# Reshaping a minibinder against an insect thioredoxin domain

Let's begin with a phenylalanine. It sits in a helix of our target, a thioredoxin domain-containing protein from the winged insects of Neoptera, and in the starting model side chains from two binder helices gather around it. The binder is a small protein of 64 residues.

Here is the target, which may be a single domain of the full protein: MLKTSKIFGLRGIFSKSVSSTSASAKSFVIKDHYEFDKKVVNSDVPVIVNFHAEWCDPCKILTPLMETLLSDTKDVNLAVIDVDNNYDLVETFEVKAVPAVLAFRNGVVIDKFIGLIDNKVIEELINKLKVKQV

And here is the starting binder: QFNKKYSYLYLLAARYIMRQKYGIPVKDLGEKEMRKFLEENYEKFSEEDKQFMIDYVENFKALQ

Predicted structure:
Amino acid sequence: MLKTSKIFGLRGIFSKSVSSTSASAKSFVIKDHYEFDKKVVNSDVPVIVNFHAEWCDPCKILTPLMETLLSDTKDVNLAVIDVDNNYDLVETFEVKAVPAVLAFRNGVVIDKFIGLIDNKVIEELINKLKVKQV
Amino acid sequence: QFNKKYSYLYLLAARYIMRQKYGIPVKDLGEKEMRKFLEENYEKFSEEDKQFMIDYVENFKALQ
Repeated sequence: MLKTSKIFGLRGIFSKSVSSTSASAKSFVIKDHYEFDKKVVNSDVPVIVNFHAEWCDPCKILTPLMETLLSDTKDVNLAVIDVDNNYDLVETFEVKAVPAVLAFRNGVVIDKFIGLIDNKVIEELINKLKVKQV
Repeated sequence: QFNKKYSYLYLLAARYIMRQKYGIPVKDLGEKEMRKFLEENYEKFSEEDKQFMIDYVENFKALQ
């Protein structure tokens, strides 16, 4: 307590979660808010988050395009969110239409796009996210 | 006053500060634990930290 950080005094209240983390494939489907916290908010690498729906025809263009553009990098993950199964995330991030793309780095959103975006915009976003923060 | 109702976006900003500025390992804290931590420790954040949290939420809402 005495020499702990005066801001929070926290040395002893660490690691109470039973969750074990394993970095997995570059693309994953987010099933609920808990997975979002684990795989997006707590990710050690930047994450592009794609909000989509099965009734959304432009989403059928965007999602495969992002998978293709990200296939050559391990530095940025892709998370896919079905808006019909994740109403709380849709509300929280103010996703007003699909497709939508959010870019997360260090657990915070740094860019947001509503609507279909082309490959040049996606490539610029990927490059922006790959710049290392030292 | 706004800090009494911690939106999820506000929790993201707080989490960012704890990890990046203070080096506190928050990776295993879920939303509920994070809310409790922030409620118990809000006044220990600097004024600059509190302003960052406010600014982050405002900046997010300004994104298109």

Every structure and binding effect we discuss comes from computation, and none has been measured.

That phenylalanine is the target's Phe93, and the binder meets it with Tyr8, Leu9 and Leu12 from its first helix and Phe60 from its third. The binder also reaches a target strand carrying Val108 and Val109, the region from Val41 to Asp44, and Phe8 and Leu10 near the target's amino terminus. Each design makes one substitution in the parent sequence, meaning the best sequence so far, and is compared with that parent.

## Glutamine 20 to isoleucine

The glutamine 20 to isoleucine variant is predicted to be a stronger binder than its parent. This position in the binder's first helix rests against the target's Asn106, both before and after. Elsewhere, the binder's Arg15 loses its hydrogen bond to the target's Asn42, and its Ile24 and Lys44 come away from the target's Phe8 and Ile7, respectively. So the contacts don't account for the gain. We carry Ile20 forward.

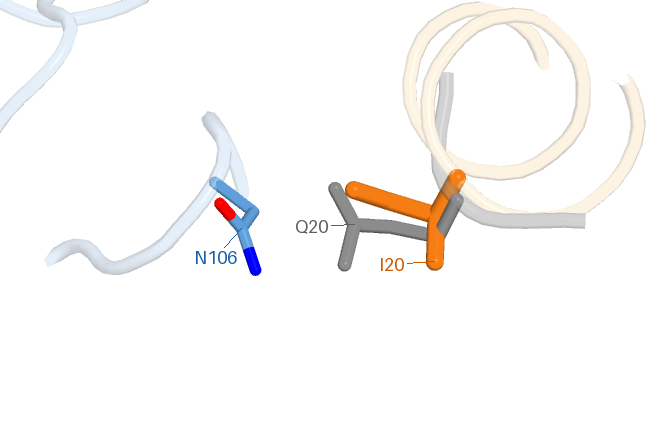
Glutamine 20 to isoleucine beside the target's Asn106, with the old side chain in gray, the new one in orange and the target in blue. Each close-up shows one of several predicted models, with close polar atoms joined by dashes; the text goes by what most predictions agree on, which may be fewer bonds.

## Tyrosine 8 to phenylalanine

We try tyrosine 8 to phenylalanine, and the computed verdict is a loss. In the binder's first helix, Tyr8 lies against the target's His33, Thr92 and Phe93 and hydrogen bonds to its Asp37. Phenylalanine keeps the ring contacts but has no hydroxyl to offer the carboxylate. That missing bond is the likely cost, and the tyrosine stays.

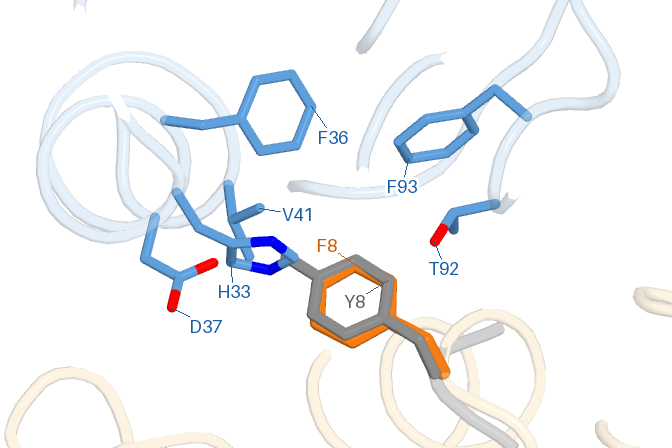
Tyrosine 8 to phenylalanine among the target's His33, Asp37, Thr92 and Phe93.

## Glycine 23 to leucine

Our model suggests that glycine 23 to leucine severely hinders recognition of the target. Neither residue keeps up a contact with the target from this loop after the binder's first helix. Yet the binder's Ile24 loses the target's Leu10, and its Phe37 loses both Phe8 and Leu10, although Arg15 regains its bond to the target's Asn42. Glycine can adopt backbone angles that leucine finds costly, so we might infer that the turn needs it to position these other residues. We keep the glycine.

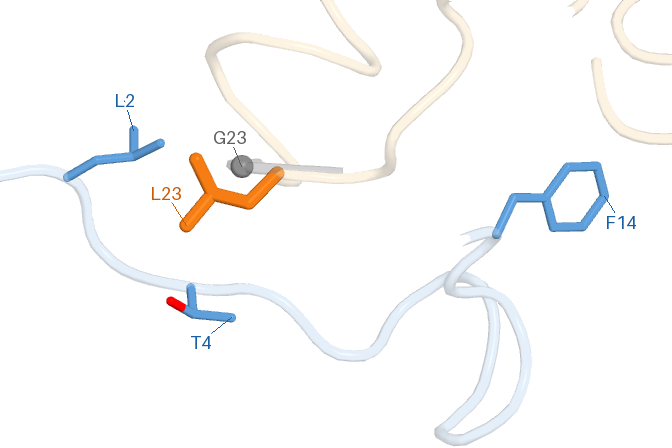
Glycine 23 to leucine, with the target's Leu2, Thr4 and Phe14.

## Arginine 15 to phenylalanine

In the arginine 15 to phenylalanine variant, the bond with the target is predicted to be weaker than in the parent. From the first helix, the arginine only grazes the target's Val41 and Asn42, and the phenylalanine finds no lasting partner. The binder's Glu31 gains a backbone hydrogen bond to the target's Asp37, but Lys27 loses one to the target's Asn42, and two contacts with the target's Phe8 and Leu10 go too. A flexible, polar side chain probably suits this spot better than a rigid ring. Arg15 remains.

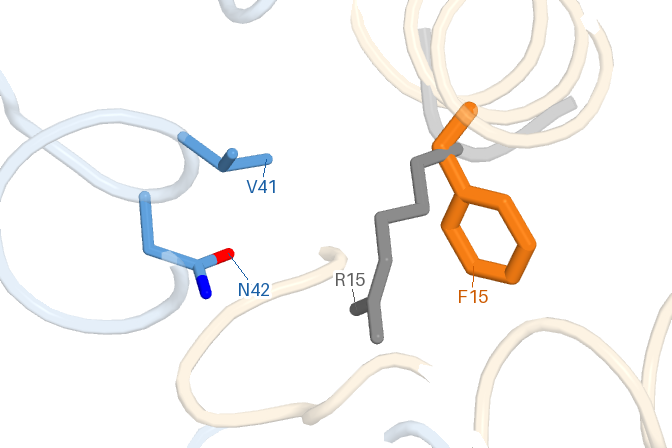
Arginine 15 to phenylalanine near the target's Val41 and Asn42.

## Phenylalanine 60 to alanine

Phenylalanine 60 to alanine is a large predicted loss for binding. The ring extends from the binder's third helix to the target's Phe93, Glu94 and Val109, bridging helix and strand. Alanine's methyl group just brushes Val109. The binder's Leu9, Leu29 and Leu63 pick up new contacts, but these apparently cannot replace the buried ring, so we retain Phe60.

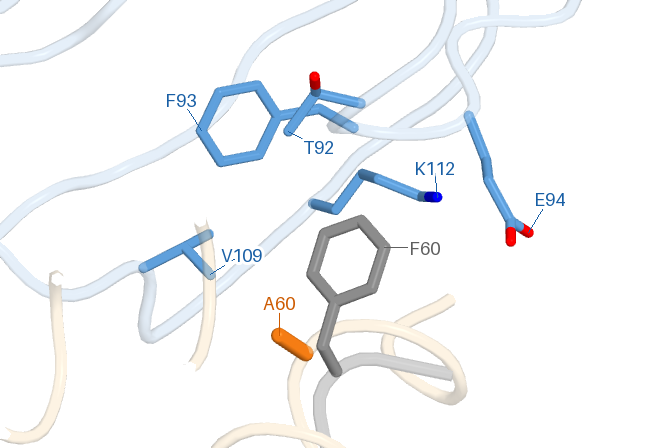
Phenylalanine 60 to alanine, with the target's Phe93, Glu94 and Val109 among the residues drawn.

## Leucine 9 to histidine

The leucine 9 to histidine variant is expected to bind more strongly than its parent. In the first helix, leucine touches the target's Phe93. Histidine keeps that contact, also settles against the target's Thr92, and hydrogen bonds to the Thr92 backbone. Notice how an imidazole can do both jobs, with a flat face for packing and nitrogens for hydrogen bonding. That combination plausibly explains the gain, and His9 joins Ile20 in the parent sequence.

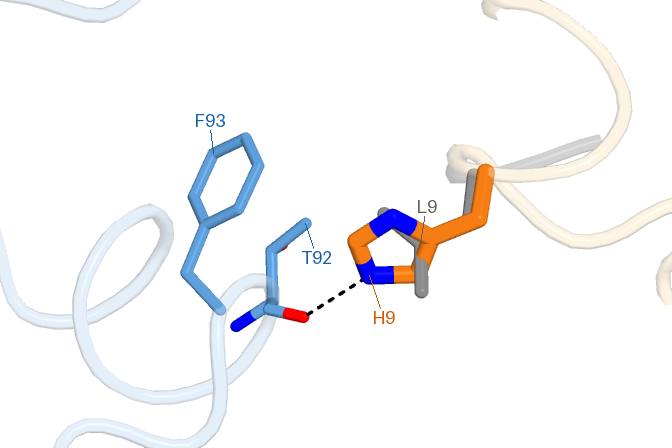
Leucine 9 to histidine beside the target's Thr92 and Phe93.

## Lysine 44 to asparagine

For lysine 44 to asparagine, the computed verdict is neutral. In the current parent, this lysine in the binder's second helix has no persistent partner on the target. Asparagine leans against the target's Phe8, and the binder's Lys27 gains a salt bridge to the target's Asp44. Extra contacts, then, need not improve a prediction. The parent is unchanged.

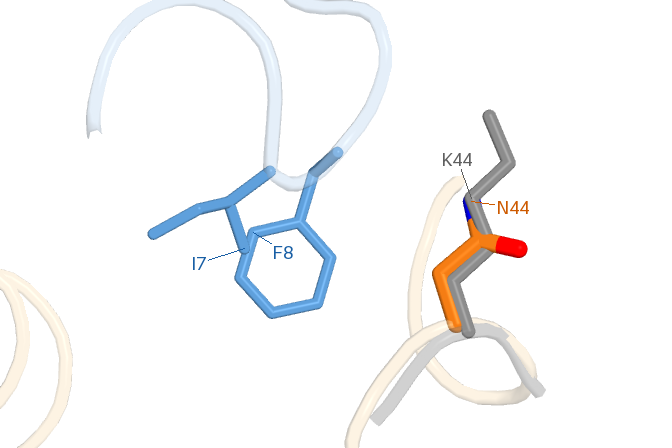
Lysine 44 to asparagine near the target's Ile7 and Phe8.

## Lysine 21 to leucine

Our model suggests that lysine 21 to leucine hinders recognition of the target. Neither side chain holds on to the target from this position late in the first helix, so the contacts offer no explanation. Perhaps a charged residue is simply better accommodated here within the binder itself. We leave Lys21 alone.

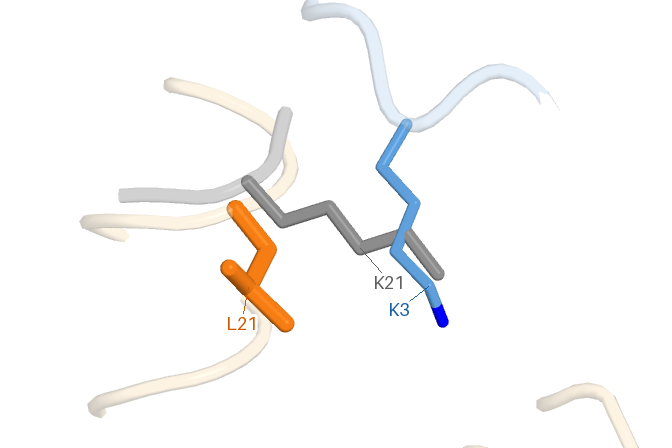
Lysine 21 to leucine, with the target's Lys3.

## Leucine 38 to phenylalanine

With leucine 38 to phenylalanine, the modelled bond with the target is stronger than in the parent. Neither residue engages the target from this position in the second helix. The new contacts appear near the binder's amino terminus, where Lys5 forms a salt bridge with the target's Glu94, and Tyr6 both touches that glutamate and hydrogen bonds to it. The larger ring may adjust how the binder's helices fit together, though that is an inference. We carry Phe38 forward with His9 and Ile20.

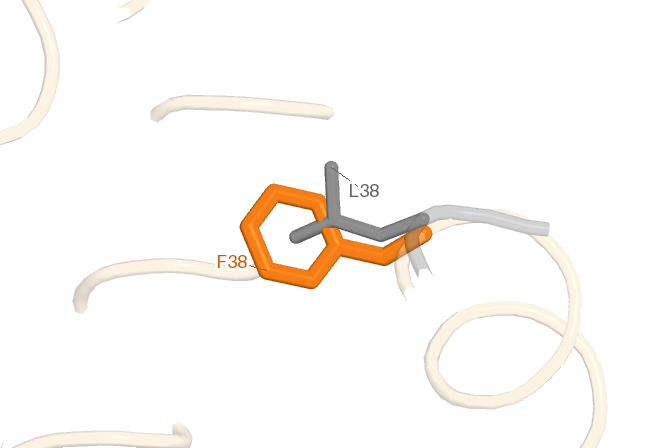
Leucine 38 to phenylalanine, with no target residue close enough to be drawn.

## Phenylalanine 37 to leucine

Phenylalanine 37 to leucine is a predicted loss for binding. From the second helix, the binder's Phe37 lies against the target's Phe8 and Leu10. Leucine holds neither, and the binder moves on the target. Its Lys5 and Arg15 find new contacts, but Leu12 leaves the target's Phe93, and Arg19 and Lys27 lose hydrogen bonds. The ring seems to help set the binder's overall placement, so it stays.

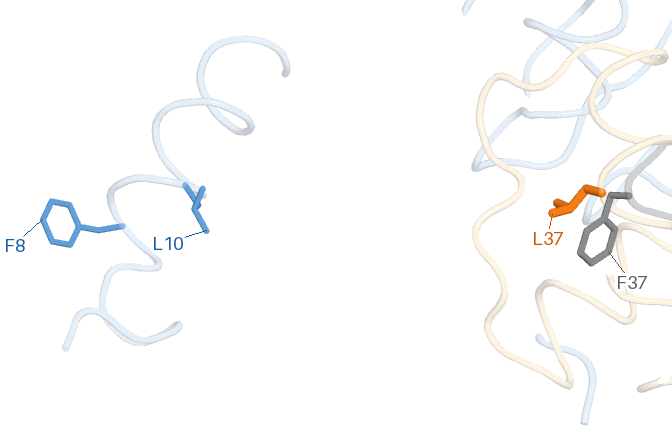
Phenylalanine 37 to leucine beside the target's Phe8 and Leu10.

## Phenylalanine 37 to valine

The phenylalanine 37 to valine variant is predicted to be a weaker binder than the parent. Again the contacts with the target's Phe8 and Leu10 vanish, and the binder sits differently. Its Arg19 trades a hydrogen bond to the target's Asn106 backbone for a salt bridge with Asp44, and its Tyr16 leaves the target's Val108. Leucine and valine are both hydrophobic, which suggests that this patch also calls for the reach or flat face of a ring. We keep Phe37.

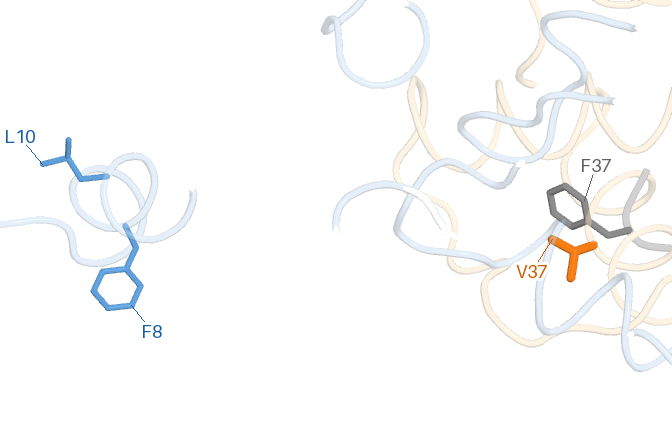
Phenylalanine 37 to valine beside the target's Phe8 and Leu10.

## Isoleucine 20 to histidine

We test isoleucine 20 to histidine, and the predicted result is about even. Histidine rests against the target's Asn106 just as isoleucine does. Since a polar ring serves about as well, hydrophobicity alone is unlikely to explain the earlier gain over glutamine. Ile20 remains in the parent.

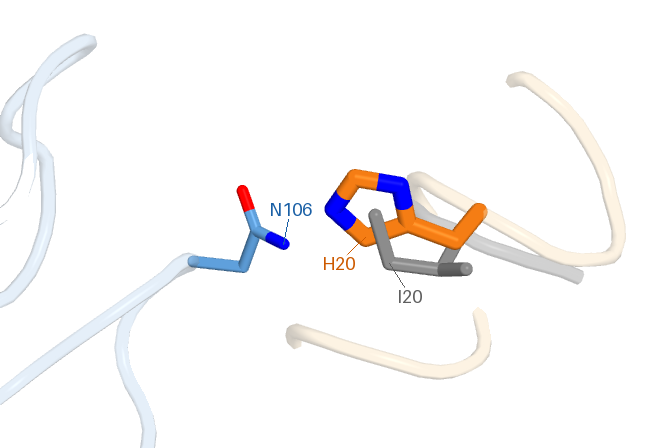
Isoleucine 20 to histidine beside the target's Asn106.

## Tyrosine 16 to serine

Our model suggests that tyrosine 16 to serine greatly impairs recognition of the target. The tyrosine projects from the first helix onto the target's Asn106 and Val108. With serine, the model cannot place the binder reliably, so we have no new contacts to read. Serine keeps a hydroxyl but gives up the ring, and that broad packing surface is probably what matters. We retain Tyr16.

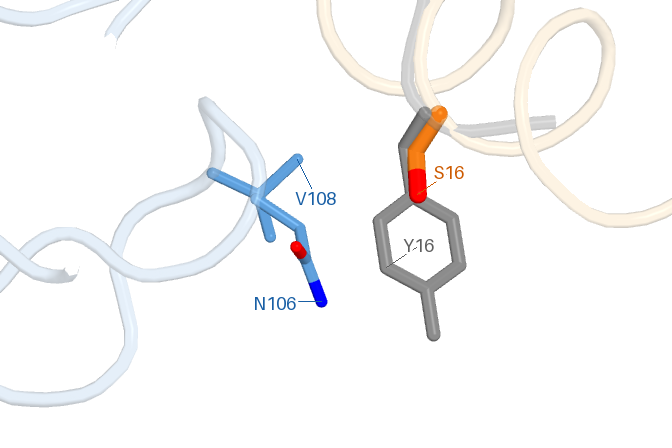
Tyrosine 16 to serine near the target's Asn106 and Val108, with the variant laid onto the parent's pose.

## Isoleucine 20 to valine

In the isoleucine 20 to valine variant, the computed bond with the target is about as strong as in the parent. Valine is one carbon shorter and still meets the target's Asn106. Isoleucine, histidine and valine all have fewer rotatable bonds than the original glutamine, which might matter, but the contacts don't distinguish them. We stay with isoleucine.

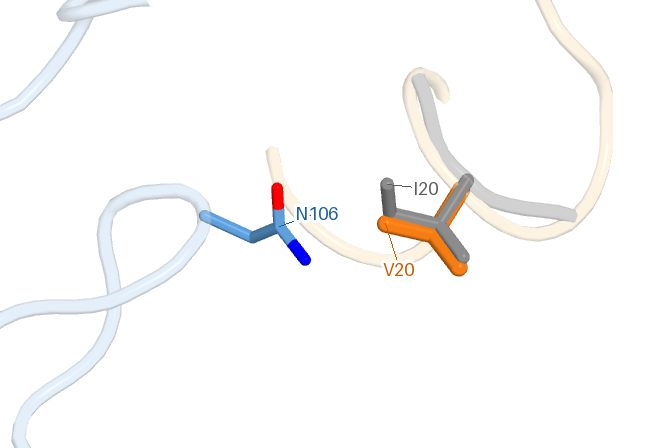
Isoleucine 20 to valine beside the target's Asn106.

## Tyrosine 56 to phenylalanine

Tyrosine 56 to phenylalanine is expected to be a loss for binding. From the third helix, Tyr56 covers the target's Val108 and Val109 and hydrogen bonds to the Val109 backbone. Phenylalanine keeps only Val108, although the binder's Leu63 now reaches the target's Val109 and its Arg15 reaches Val41. The hydroxyl probably ties the ring to a free backbone group on the strand. Tyr56 stays.

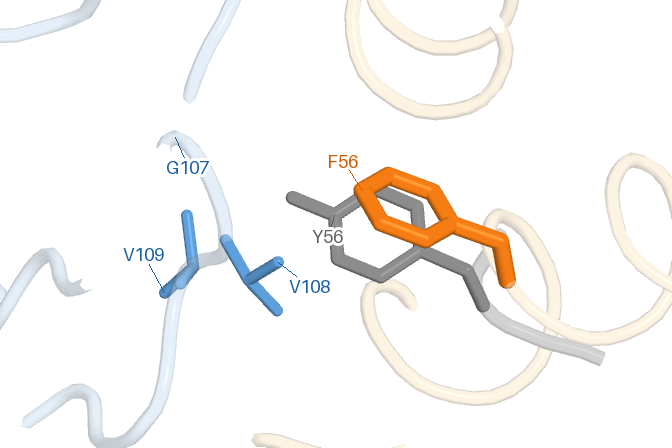
Tyrosine 56 to phenylalanine alongside the target's Gly107, Val108 and Val109.

## Tyrosine 8 to glutamine

The tyrosine 8 to glutamine variant is predicted to be a far weaker binder than the parent, and no dependable arrangement of the complex emerges. Glutamine could in principle hydrogen bond to the target's Asp37, but it has no ring to set against His33, Thr92 and Phe93. Recall that phenylalanine, which keeps the ring, cost less against its own parent. We infer that the ring is the foundation and the hydroxyl adds to it, and we keep Tyr8.

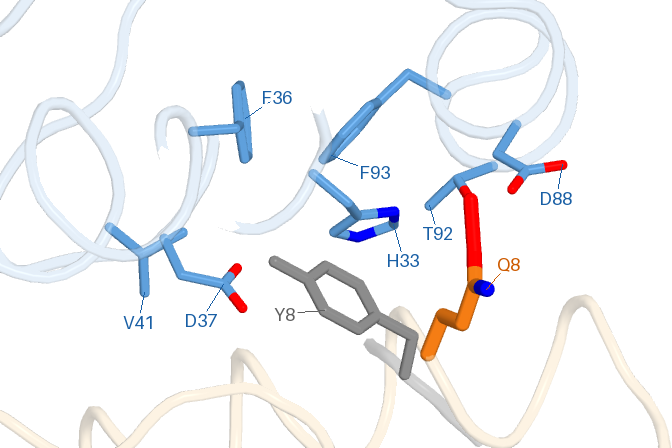
Tyrosine 8 to glutamine, with the target's His33, Asp37, Thr92 and Phe93 among the residues drawn.

## Glutamine 64 to methionine

For glutamine 64 to methionine, the computed verdict is a loss. The binder's last residue only skims the target's Lys112 and Ile114, whereas methionine lies against Glu94 and Lys112. Meanwhile the binder's Arg19 loses its hydrogen bond to the target's Asn106 backbone. A nonpolar chain between charged residues may earn too little to pay for that. Gln64 remains.

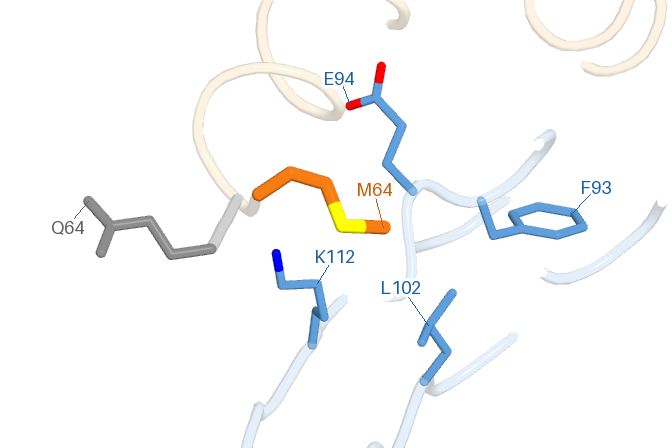
Glutamine 64 to methionine, with the target's Phe93, Glu94, Leu102 and Lys112.

## Leucine 63 to tryptophan

Our model suggests that leucine 63 to tryptophan weakens recognition of the target. In the binder's tail, leucine touches the target's Asp111 and Lys112, and tryptophan extends this to Val109 and Ile110. But the binder's Phe60 loses the target's Val109, and Arg19 again loses its bond to the target's Asn106. The bulky indole may be crowding out a more useful neighbor, so we keep the leucine.

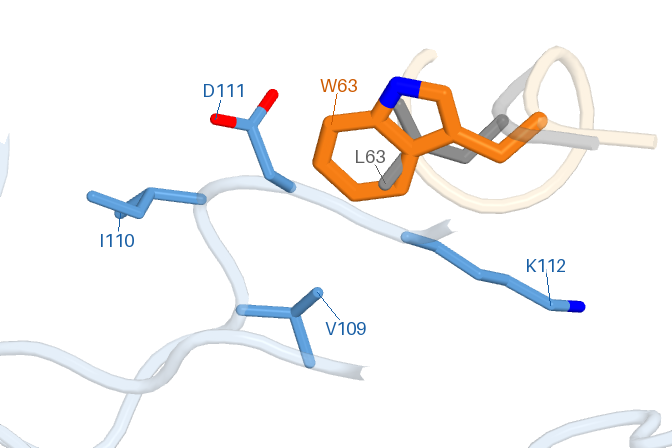
Leucine 63 to tryptophan alongside the target's Val109, Ile110, Asp111 and Lys112.

## Lysine 27 to leucine

With lysine 27 to leucine, the predicted bond with the target is weaker than in the parent. From the loop between the first two helices, Lys27 lies against the target's Asn42, makes a backbone hydrogen bond with it, and forms a salt bridge with Asp44. Leucine retains only a glancing touch on Asn42. The binder's Arg15 gains contacts with the target's Val41 and Asn42, while its Arg19 loses the bond to Asn106. Losing the charge and the hydrogen bonds probably outweighs those gains, and Lys27 stays.

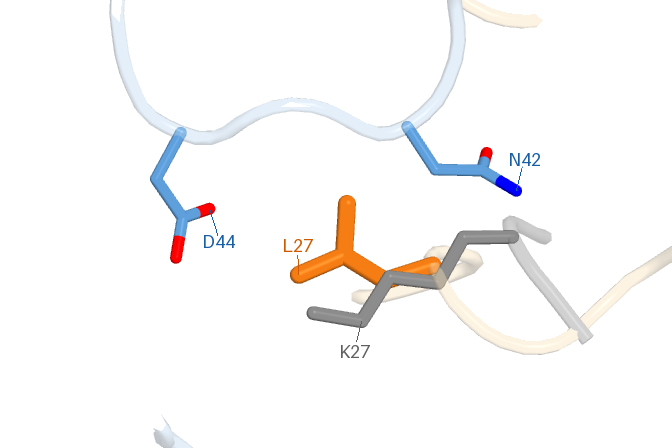
Lysine 27 to leucine near the target's Asn42 and Asp44.

## What this target wants from a binder

The best design combines glutamine 20 to isoleucine, leucine 9 to histidine and leucine 38 to phenylalanine. It is predicted to bind far better than the starting sequence, and its interface is modelled with confidence.

Here is its sequence: QFNKKYSYHYLLAARYIMRIKYGIPVKDLGEKEMRKFFEENYEKFSEEDKQFMIDYVENFKALQ

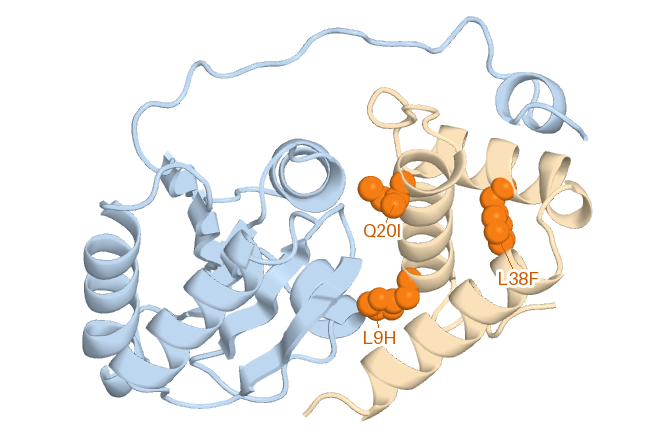
The whole final complex, with the target in pale blue, the binder in pale orange and the side chains that differ from the start as orange spheres.

The predictions favor an interface carried by aromatic rings. The binder's Tyr8 and Phe60 meet the target's Phe93, its Tyr16 and Tyr56 cover the target's Val108, and its Phe37 holds the target's Phe8 and Leu10. They also favor rings that supply a hydrogen bond where a partner is within reach: Tyr8 to the target's Asp37, His9 to the Thr92 backbone, and Tyr56 to the Val109 backbone.

Around the target's Asn42 and Asp44, the predictions prefer the binder's long, basic Arg15 and Lys27 to the hydrophobic replacements tried. Binder position 20 accepts isoleucine, valine or histidine, and position 44 takes lysine or asparagine. Away from direct contact, the models favor glycine at 23, lysine at 21 and phenylalanine at 38.

What they advise us to avoid is shrinking the interface rings, removing the hydroxyls of Tyr8 and Tyr56, putting leucine in the glycine turn, or adding hydrophobic bulk at positions 63 and 64, where extra contacts come with weaker predicted binding.